# Mutating a nanobody against a DUF7673 protein

The target is a DUF7673 domain-containing protein from Methylomonas, and the sequence used here may cover just one domain.

Target sequence: MERFFRQIAEQDAERQTVTTVGLPALTRLAAVAERDTGQAGTVRAFLLSLYNGYRFPFNLTKLRGLDKALFDDCLAVLALDARATAKEIHHYLDNGDECFQRWAQGGAE

Starting nanobody: QVQLQESGGGLVQPGGSLRLSCAASGSISSDVVMGWYRQPPGKQREWVATISDAGIKAYADSVKGRFAISRDNAKNTVYLQMNDLKPEDTAVYYCNAFVGSRVSWGQGTQVTVSS

The two are predicted to dock like this:
Amino acid sequence: MERFFRQIAEQDAERQTVTTVGLPALTRLAAVAERDTGQAGTVRAFLLSLYNGYRFPFNLTKLRGLDKALFDDCLAVLALDARATAKEIHHYLDNGDECFQRWAQGGAE
Amino acid sequence: QVQLQESGGGLVQPGGSLRLSCAASGSISSDVVMGWYRQPPGKQREWVATISDAGIKAYADSVKGRFAISRDNAKNTVYLQMNDLKPEDTAVYYCNAFVGSRVSWGQGTQVTVSS
Repeated sequence: MERFFRQIAEQDAERQTVTTVGLPALTRLAAVAERDTGQAGTVRAFLLSLYNGYRFPFNLTKLRGLDKALFDDCLAVLALDARATAKEIHHYLDNGDECFQRWAQGGAE
Repeated sequence: QVQLQESGGGLVQPGGSLRLSCAASGSISSDVVMGWYRQPPGKQREWVATISDAGIKAYADSVKGRFAISRDNAKNTVYLQMNDLKPEDTAVYYCNAFVGSRVSWGQGTQVTVSS
């Protein structure tokens, strides 16, 4: 009984933590995705794969090309999407539908 | 280096409004991402809202619909409009800025919502 309530509290704390860290990380990655820089393409592809993995498959080895800060943000967003799963990834952002539609139209593969 | 100065905190009654400002100075790139965090009494610092240079915004669920983040890129200033304030919004509010891999924090401004 006591162990069961402790496990529930730990799961709730995890969801709060991944949301608190993941939402700013998602906002930072979205800003990178809007740019035409060397790392922007990888970030767009990563975010699109969370949006629709069938349409936008993502080669995980592309993460090797990201700076540490961007890599850590990708991990935080992955944790947000997989461990909280409160919303579709684009719905966390205030104008997310518009952003993801724009990136999807620019991505050939 | 980026230096941040928050202002606009104070004492307000429940249901009231406050507008926080965070002025950024120093070596600022156009790709800076800024945000607001808060630390309630006896609790850990928690995220409130974030805004990118392109105007992409996200909010914590606890403030969505009541708080609005905005920025004036010409002034390098980010604002947090806080409406319908509640006692649970009482906290020290901190501004931050991400420039590349570096984060800078402000000193904080106290917001107290009390009858």

The site is largely helical, running from target Thr20 to Glu34 and on to loop residues Arg35 and Asp36, with a second patch around Lys87, Leu93 and Asp94. The nanobody approaches it with its binding loops (CDRs) and part of its framework. Residues are numbered sequentially along each chain, not by an antibody scheme.

All structures here are computed, and every effect on binding is inferred from how those models score rather than measured. Each variant is built on the current lead, the best design so far, and compared with it. Mutations are always in the nanobody.

## 1. Position 52

Mutating serine 52 to glutamate scores far below the starting design. In CDR2, Ser52 rests against target Ala31, and with glutamate the model finds no reliable binding pose. A long, charged side chain probably fits poorly so close to the helix.

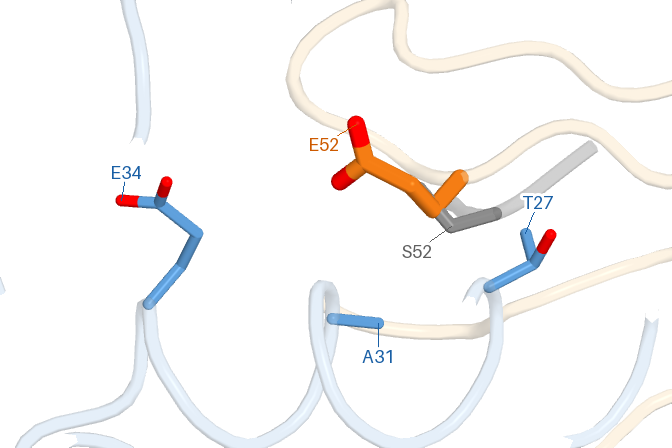
Serine 52 to glutamate near target Thr27, Ala31 and Glu34, with the old side chain gray, the new one orange and target residues blue. These views use one predicted model apiece and draw its polar contacts as dashes; some don't hold up in repeat predictions, and the text doesn't count them.

## 2. Positions 32, 54, 99 and 100

This variant takes valine 32 to isoleucine, alanine 54 to glutamate, valine 99 to arginine and glycine 100 to arginine. The predicted effect is strongly negative. None of the original residues holds a steady contact. Afterward, Glu54 grazes target Glu34 and Arg100 grazes target Ala69. Repulsion between the glutamates is plausible, but these faint contacts do not establish the cause.

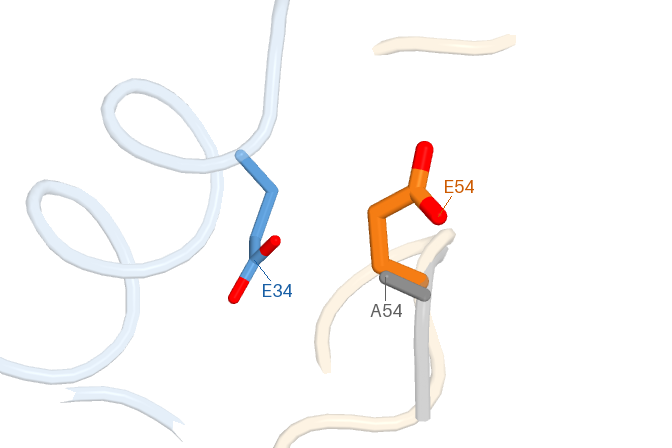
Alanine 54 to glutamate beside target Glu34.

## 3. Positions 31, 50, 51 and 58

Changing aspartate 31 to glutamate, threonine 50 to tyrosine, isoleucine 51 to threonine and alanine 58 to asparagine scores far below the lead. Originally, Asp31 in CDR1 makes a backbone hydrogen bond with target Arg35, Thr50 sits against target Thr27, and Ile51 and Ala58 brush that same threonine. The variant has no dependable pose, so the damage cannot be traced to one mutation.

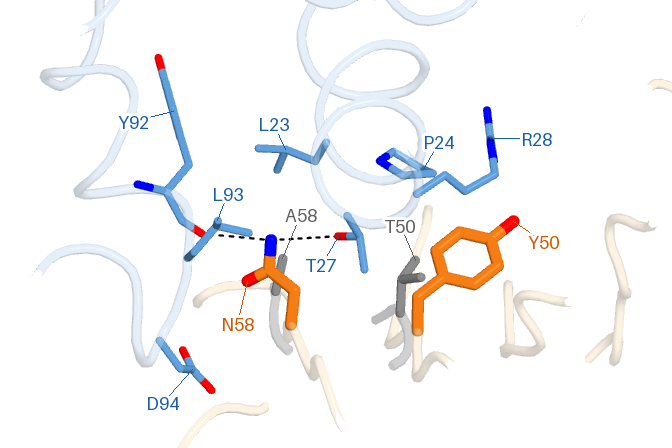
Alanine 58 to asparagine and threonine 50 to tyrosine, with target residues including Leu23, Thr27, Tyr92 and Leu93.

## 4. Positions 98 and 101

With phenylalanine 98 to tyrosine and serine 101 to glycine, both in CDR3, the design scores above the lead. Either ring lies against target Arg28, a favorable kind of pairing for an arginine's flat, charged end. Position 101 only skims target Ala69 before and after. The contacts leave the gain unexplained, but both mutations carry forward.

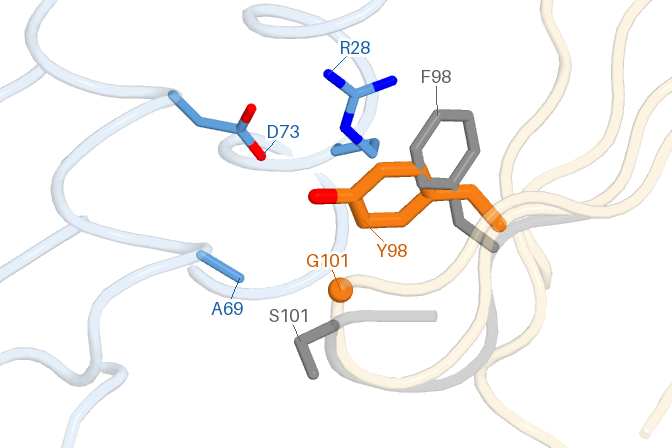
Phenylalanine 98 to tyrosine and serine 101 to glycine, with target Arg28, Ala69 and Asp73.

## 5. Position 59

Tyrosine 59 to glycine scores about level with the lead. The CDR2 tyrosine's light contacts with target Leu23 and Asp94 disappear. Framework Lys64 gains a salt bridge to Asp94, while Asp31 and Ser52 lose their packing against target Arg35 and Ala31. The ring appears dispensable, though the lead keeps it for now.

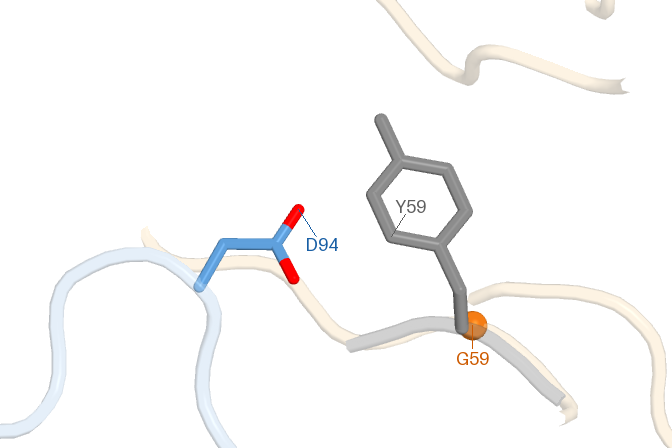
Tyrosine 59 to glycine near target Asp94.

## 6. Positions 56, 57, 58 and 98

Here isoleucine 56 goes to methionine, lysine 57 to serine, alanine 58 to methionine and tyrosine 98 to isoleucine. The variant falls far below the lead. Ile56 normally nestles among target Ala30, Glu34, Leu93 and Cys99, and the Lys57 backbone hydrogen-bonds to that of target Asp94. No credible pose survives. Crowding around Leu93 or losing the ring on Arg28 could each contribute.

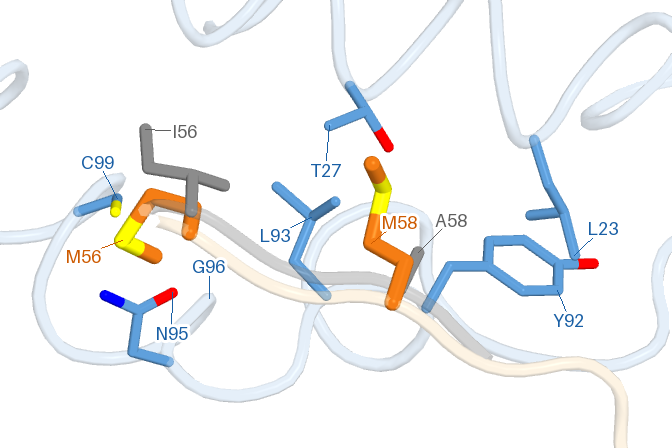
Isoleucine 56 and alanine 58 to methionine, laid onto the earlier pose near target Thr27, Tyr92, Leu93 and Cys99.

## 7. Positions 50, 52, 57 and 98

The predicted effect of threonine 50 to valine, serine 52 to proline, lysine 57 to valine and tyrosine 98 to arginine is strongly negative. These positions contact target Pro24 and Thr27, Ala31, Asp94 and Arg28, respectively, and the model cannot place the variant with confidence. Proline may distort CDR2, and Arg98 may repel target Arg28.

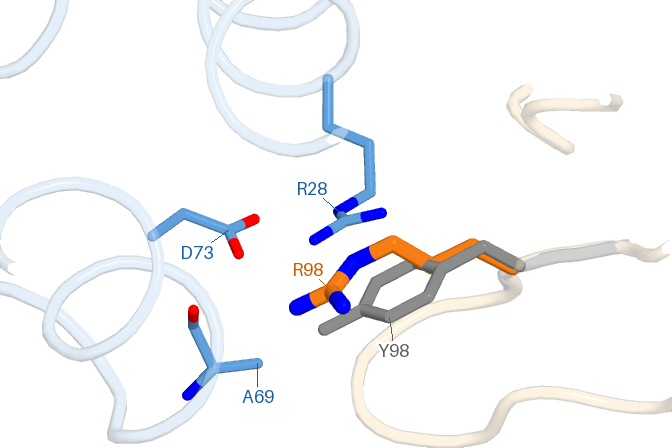
Tyrosine 98 to arginine, laid onto the earlier pose near target Arg28, Ala69 and Asp73.

## 8. Positions 31 and 33

Aspartate 31 to leucine, paired with valine 33 to phenylalanine, scores far below the lead. These CDR1 residues ordinarily lie against target Arg35 and Arg28, and the variant's pose is uncertain. Leucine offers an arginine no polar side-chain partner, and phenylalanine may be too large for the valine's space.

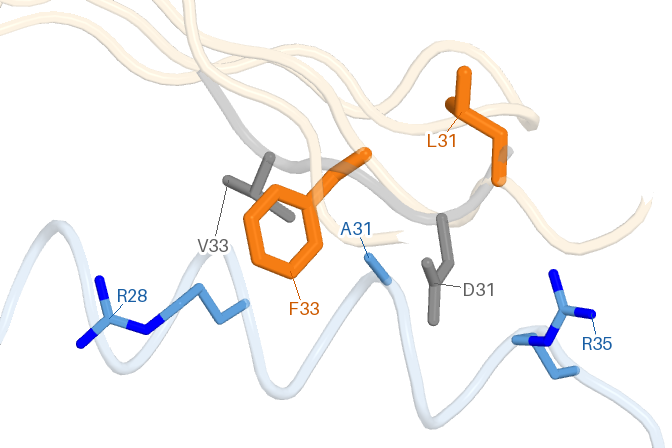
Valine 33 to phenylalanine and aspartate 31 to leucine, with target Arg28, Ala31 and Arg35.

## 9. Position 52

For serine 52 to leucine, the predicted effect is strongly negative. The serine's contact with target Ala31 gives way to a complex with no trustworthy pose. Since uncharged leucine fares as badly as glutamate, size is the likelier problem.

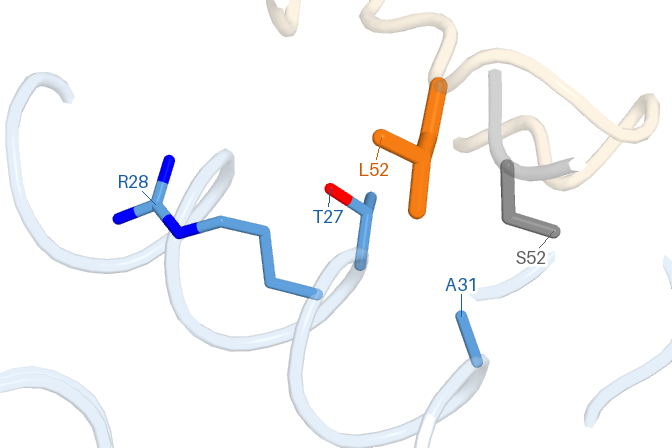
Serine 52 to leucine near target Thr27, Arg28 and Ala31.

## 10. Positions 50, 51, 53 and 57

Together, threonine 50 to tryptophan, isoleucine 51 to glutamine, aspartate 53 to tryptophan and lysine 57 to arginine leave the score about unchanged. The nanobody shifts, with Trp50 covering target Leu23, Pro24 and Thr27. Trp53 trades the aspartate's salt bridge to target Arg35 for packing against Arg28, Ala31 and Val32.

Arg57 keeps the backbone bond to target Asp94, which needs no particular side chain. Binder Asp31 gains a salt bridge to Arg28, but other packing is lost. Bulk is apparently tolerated at 50 and 53 in this altered pose, and the lead stays as it is.

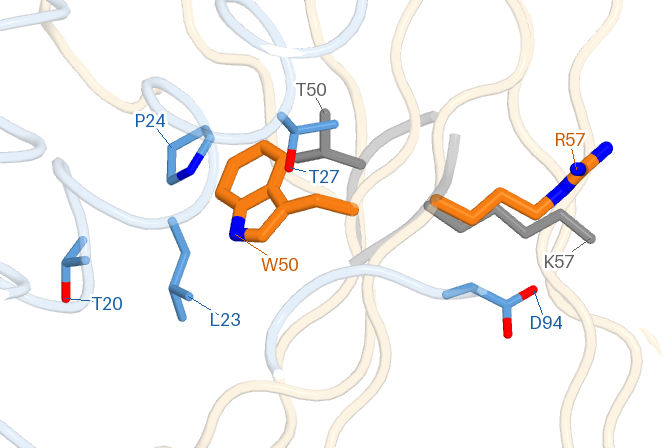
Threonine 50 to tryptophan and lysine 57 to arginine, with target Leu23, Pro24, Thr27 and Asp94.

## 11. Position 52

Serine 52 to glycine scores above the lead. Where serine presses against target Ala31, glycine only brushes Ala31 and Thr27. Removing the side chain may let CDR2 settle more comfortably against the helix, which fits the results for glutamate and leucine. Gly52 joins the lead.

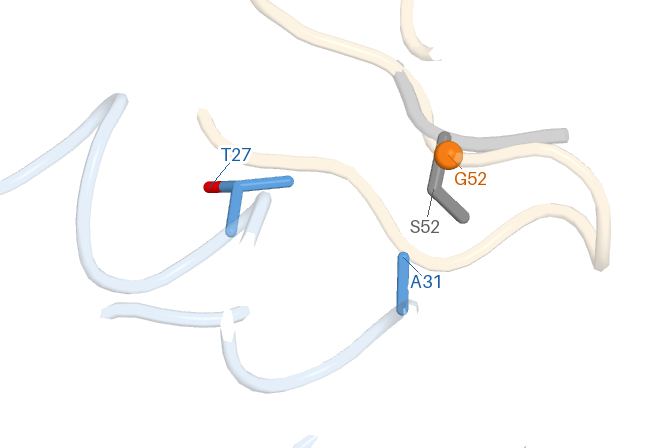
Serine 52 to glycine beside target Thr27 and Ala31.

## 12. Position 31

The predicted effect of aspartate 31 to glutamine is neutral. In the current lead, Asp31 also forms a salt bridge with target Arg35. Glutamine gives that up but retains the packing and backbone hydrogen bond, suggesting the charge is optional. The lead keeps aspartate.

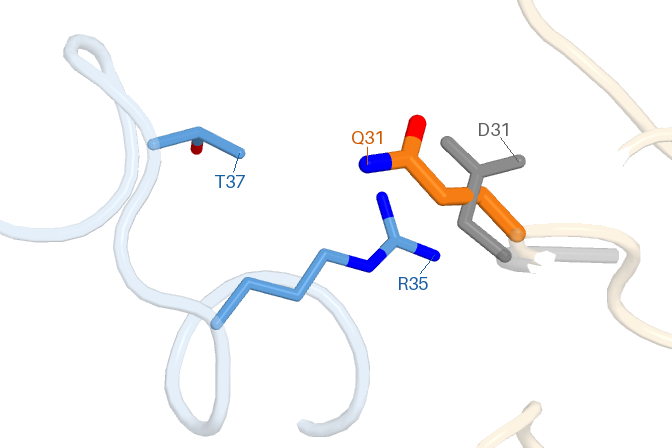
Aspartate 31 to glutamine near target Arg35 and Thr37.

## 13. Positions 54, 56, 59 and 99

This variant combines alanine 54 to arginine, isoleucine 56 to valine, tyrosine 59 to alanine and valine 99 to arginine. Its predicted effect is positive. Unlike alanine, Arg54 reaches the target, lying along Glu34, hydrogen-bonding to its backbone and forming a salt bridge with Asp36. Val56 keeps target Ala30 and Leu93, adds Ala31 and lets go of Glu34 and Cys99.

Ala59 loses the tyrosine's contact with target Asp94, Arg99 makes no steady contact, and Asp31 loses its backbone bond to Arg35. A positive charge at this acidic edge is an appealing explanation, especially given Glu54 in variant 2, but it is never tested alone. All four mutations carry forward.

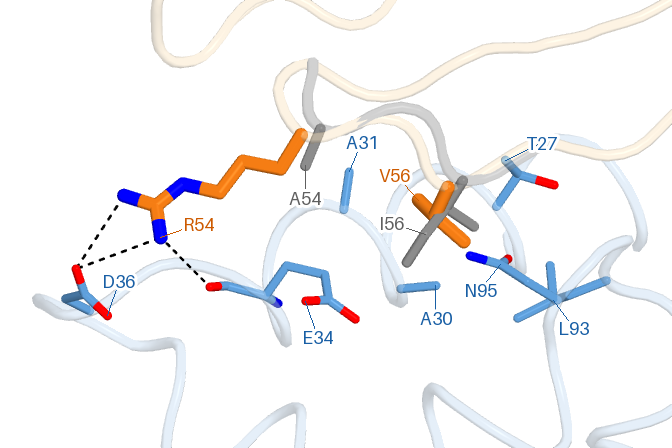
Isoleucine 56 to valine and alanine 54 to arginine, with target Ala30, Ala31, Glu34, Asp36 and Leu93.

## 14. Position 98

Tyrosine 98 to phenylalanine scores on a par with the lead. The ring still rests on target Arg28 and now also meets Ala69. The hydroxyl therefore seems to matter little in this design, and Tyr98 stays.

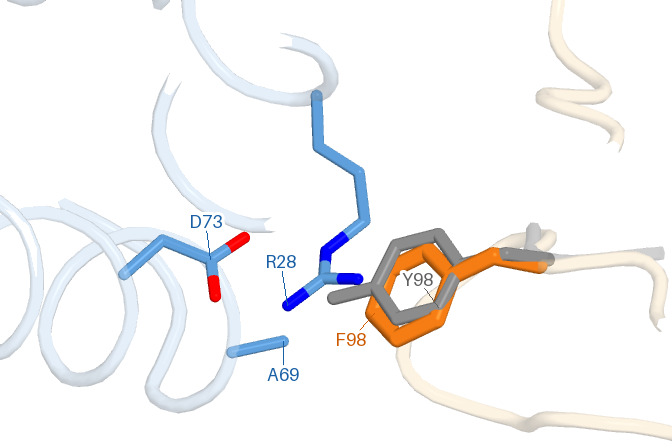
Tyrosine 98 to phenylalanine, with target Arg28, Ala69 and Asp73.

## 15. Positions 32, 56, 98 and 101

Taking valine 32 to alanine, valine 56 to isoleucine, tyrosine 98 to phenylalanine and glycine 101 to leucine puts the score below the lead's. Ile56 exchanges target Ala31 for Asn95 and Cys99, Leu101 settles against target Lys68 and Ala69, and Ala32 loses a faint contact with Arg35.

Asp31 regains its backbone bond but loses its packing and salt bridge with Arg35, and Arg54 loses its bridge to Asp36. Those losses may outweigh the added packing. Phe98, neutral alone, is an unlikely cause.

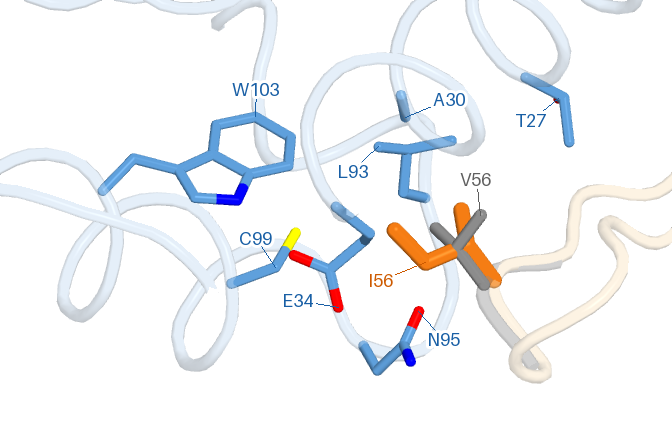
Valine 56 to isoleucine among target residues including Ala30, Leu93, Asn95 and Cys99.

## 16. Positions 31 and 100

Aspartate 31 to glutamate with glycine 100 to methionine makes little predicted difference, and neither is kept. Glu31 stays against target Arg35 without the salt bridge, while Met100 loses glycine's slight contact with target Ala69. Again, a polar side chain beside Arg35 seems sufficient.

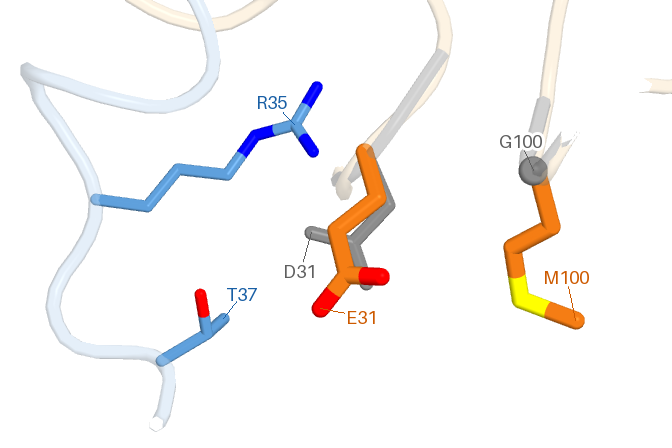
Aspartate 31 to glutamate and glycine 100 to methionine, with target Arg35 and Thr37.

## 17. Positions 31 and 98

With aspartate 31 to glycine and tyrosine 98 to lysine, the predicted effect is negative. Gly31 loses the packing and salt bridge with target Arg35, leaving only a glancing contact. Lys98 still lies against target Arg28 but brings a like charge close to it. The bridge from Arg54 to target Asp36 also disappears. Either mutation could be responsible.

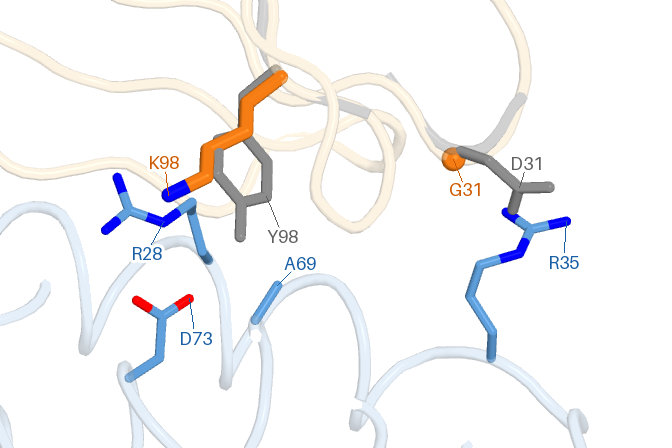
Tyrosine 98 to lysine and aspartate 31 to glycine, with target Arg28, Arg35, Ala69 and Asp73.

## What the predictions favor

The best design is variant 13, which scores far above the start and has a confidently predicted interface. It carries Gly52, Arg54, Val56, Ala59, Tyr98, Arg99 and Gly101.

Final nanobody: QVQLQESGGGLVQPGGSLRLSCAASGSISSDVVMGWYRQPPGKQREWVATIGDRGVKAAADSVKGRFAISRDNAKNTVYLQMNDLKPEDTAVYYCNAYRGGRVSWGQGTQVTVSS

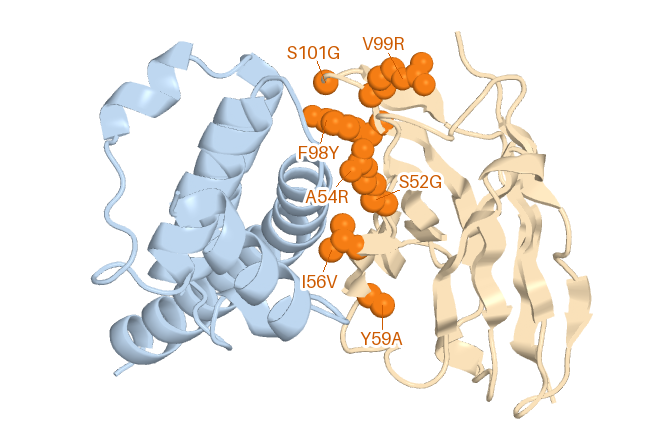
The final complex, with the target pale blue, the nanobody pale orange and side chains that differ from the start as orange spheres.

The predictions favor a close fit of CDR2 against the target helix. The clearest preference is glycine at binder position 52, facing target Ala31. Nearby, Thr50 meets target Thr27, a compact hydrophobic residue at 56 sits against Ala30 and Leu93, and the backbone at 57 pairs with Asp94. Arginine at 54 complements target Glu34 and Asp36, though its benefit is seen only alongside other mutations.

Target Arg28 is well served by binder Val33 and an aromatic ring at 98, either tyrosine or phenylalanine. Target Arg35 pairs with binder Asp53 and a polar residue at 31, where aspartate, glutamate and glutamine score similarly. In the framework, Trp47 covers target Leu23 and Pro24, and Asp61 forms a salt bridge with Lys87, although neither is mutated here.

Above all, the models argue against larger side chains at 52. With less certainty, since these changes come in combinations, they also disfavor an acid at 54, a positive or nonaromatic residue at 98, and loss of the polar side chain at 31.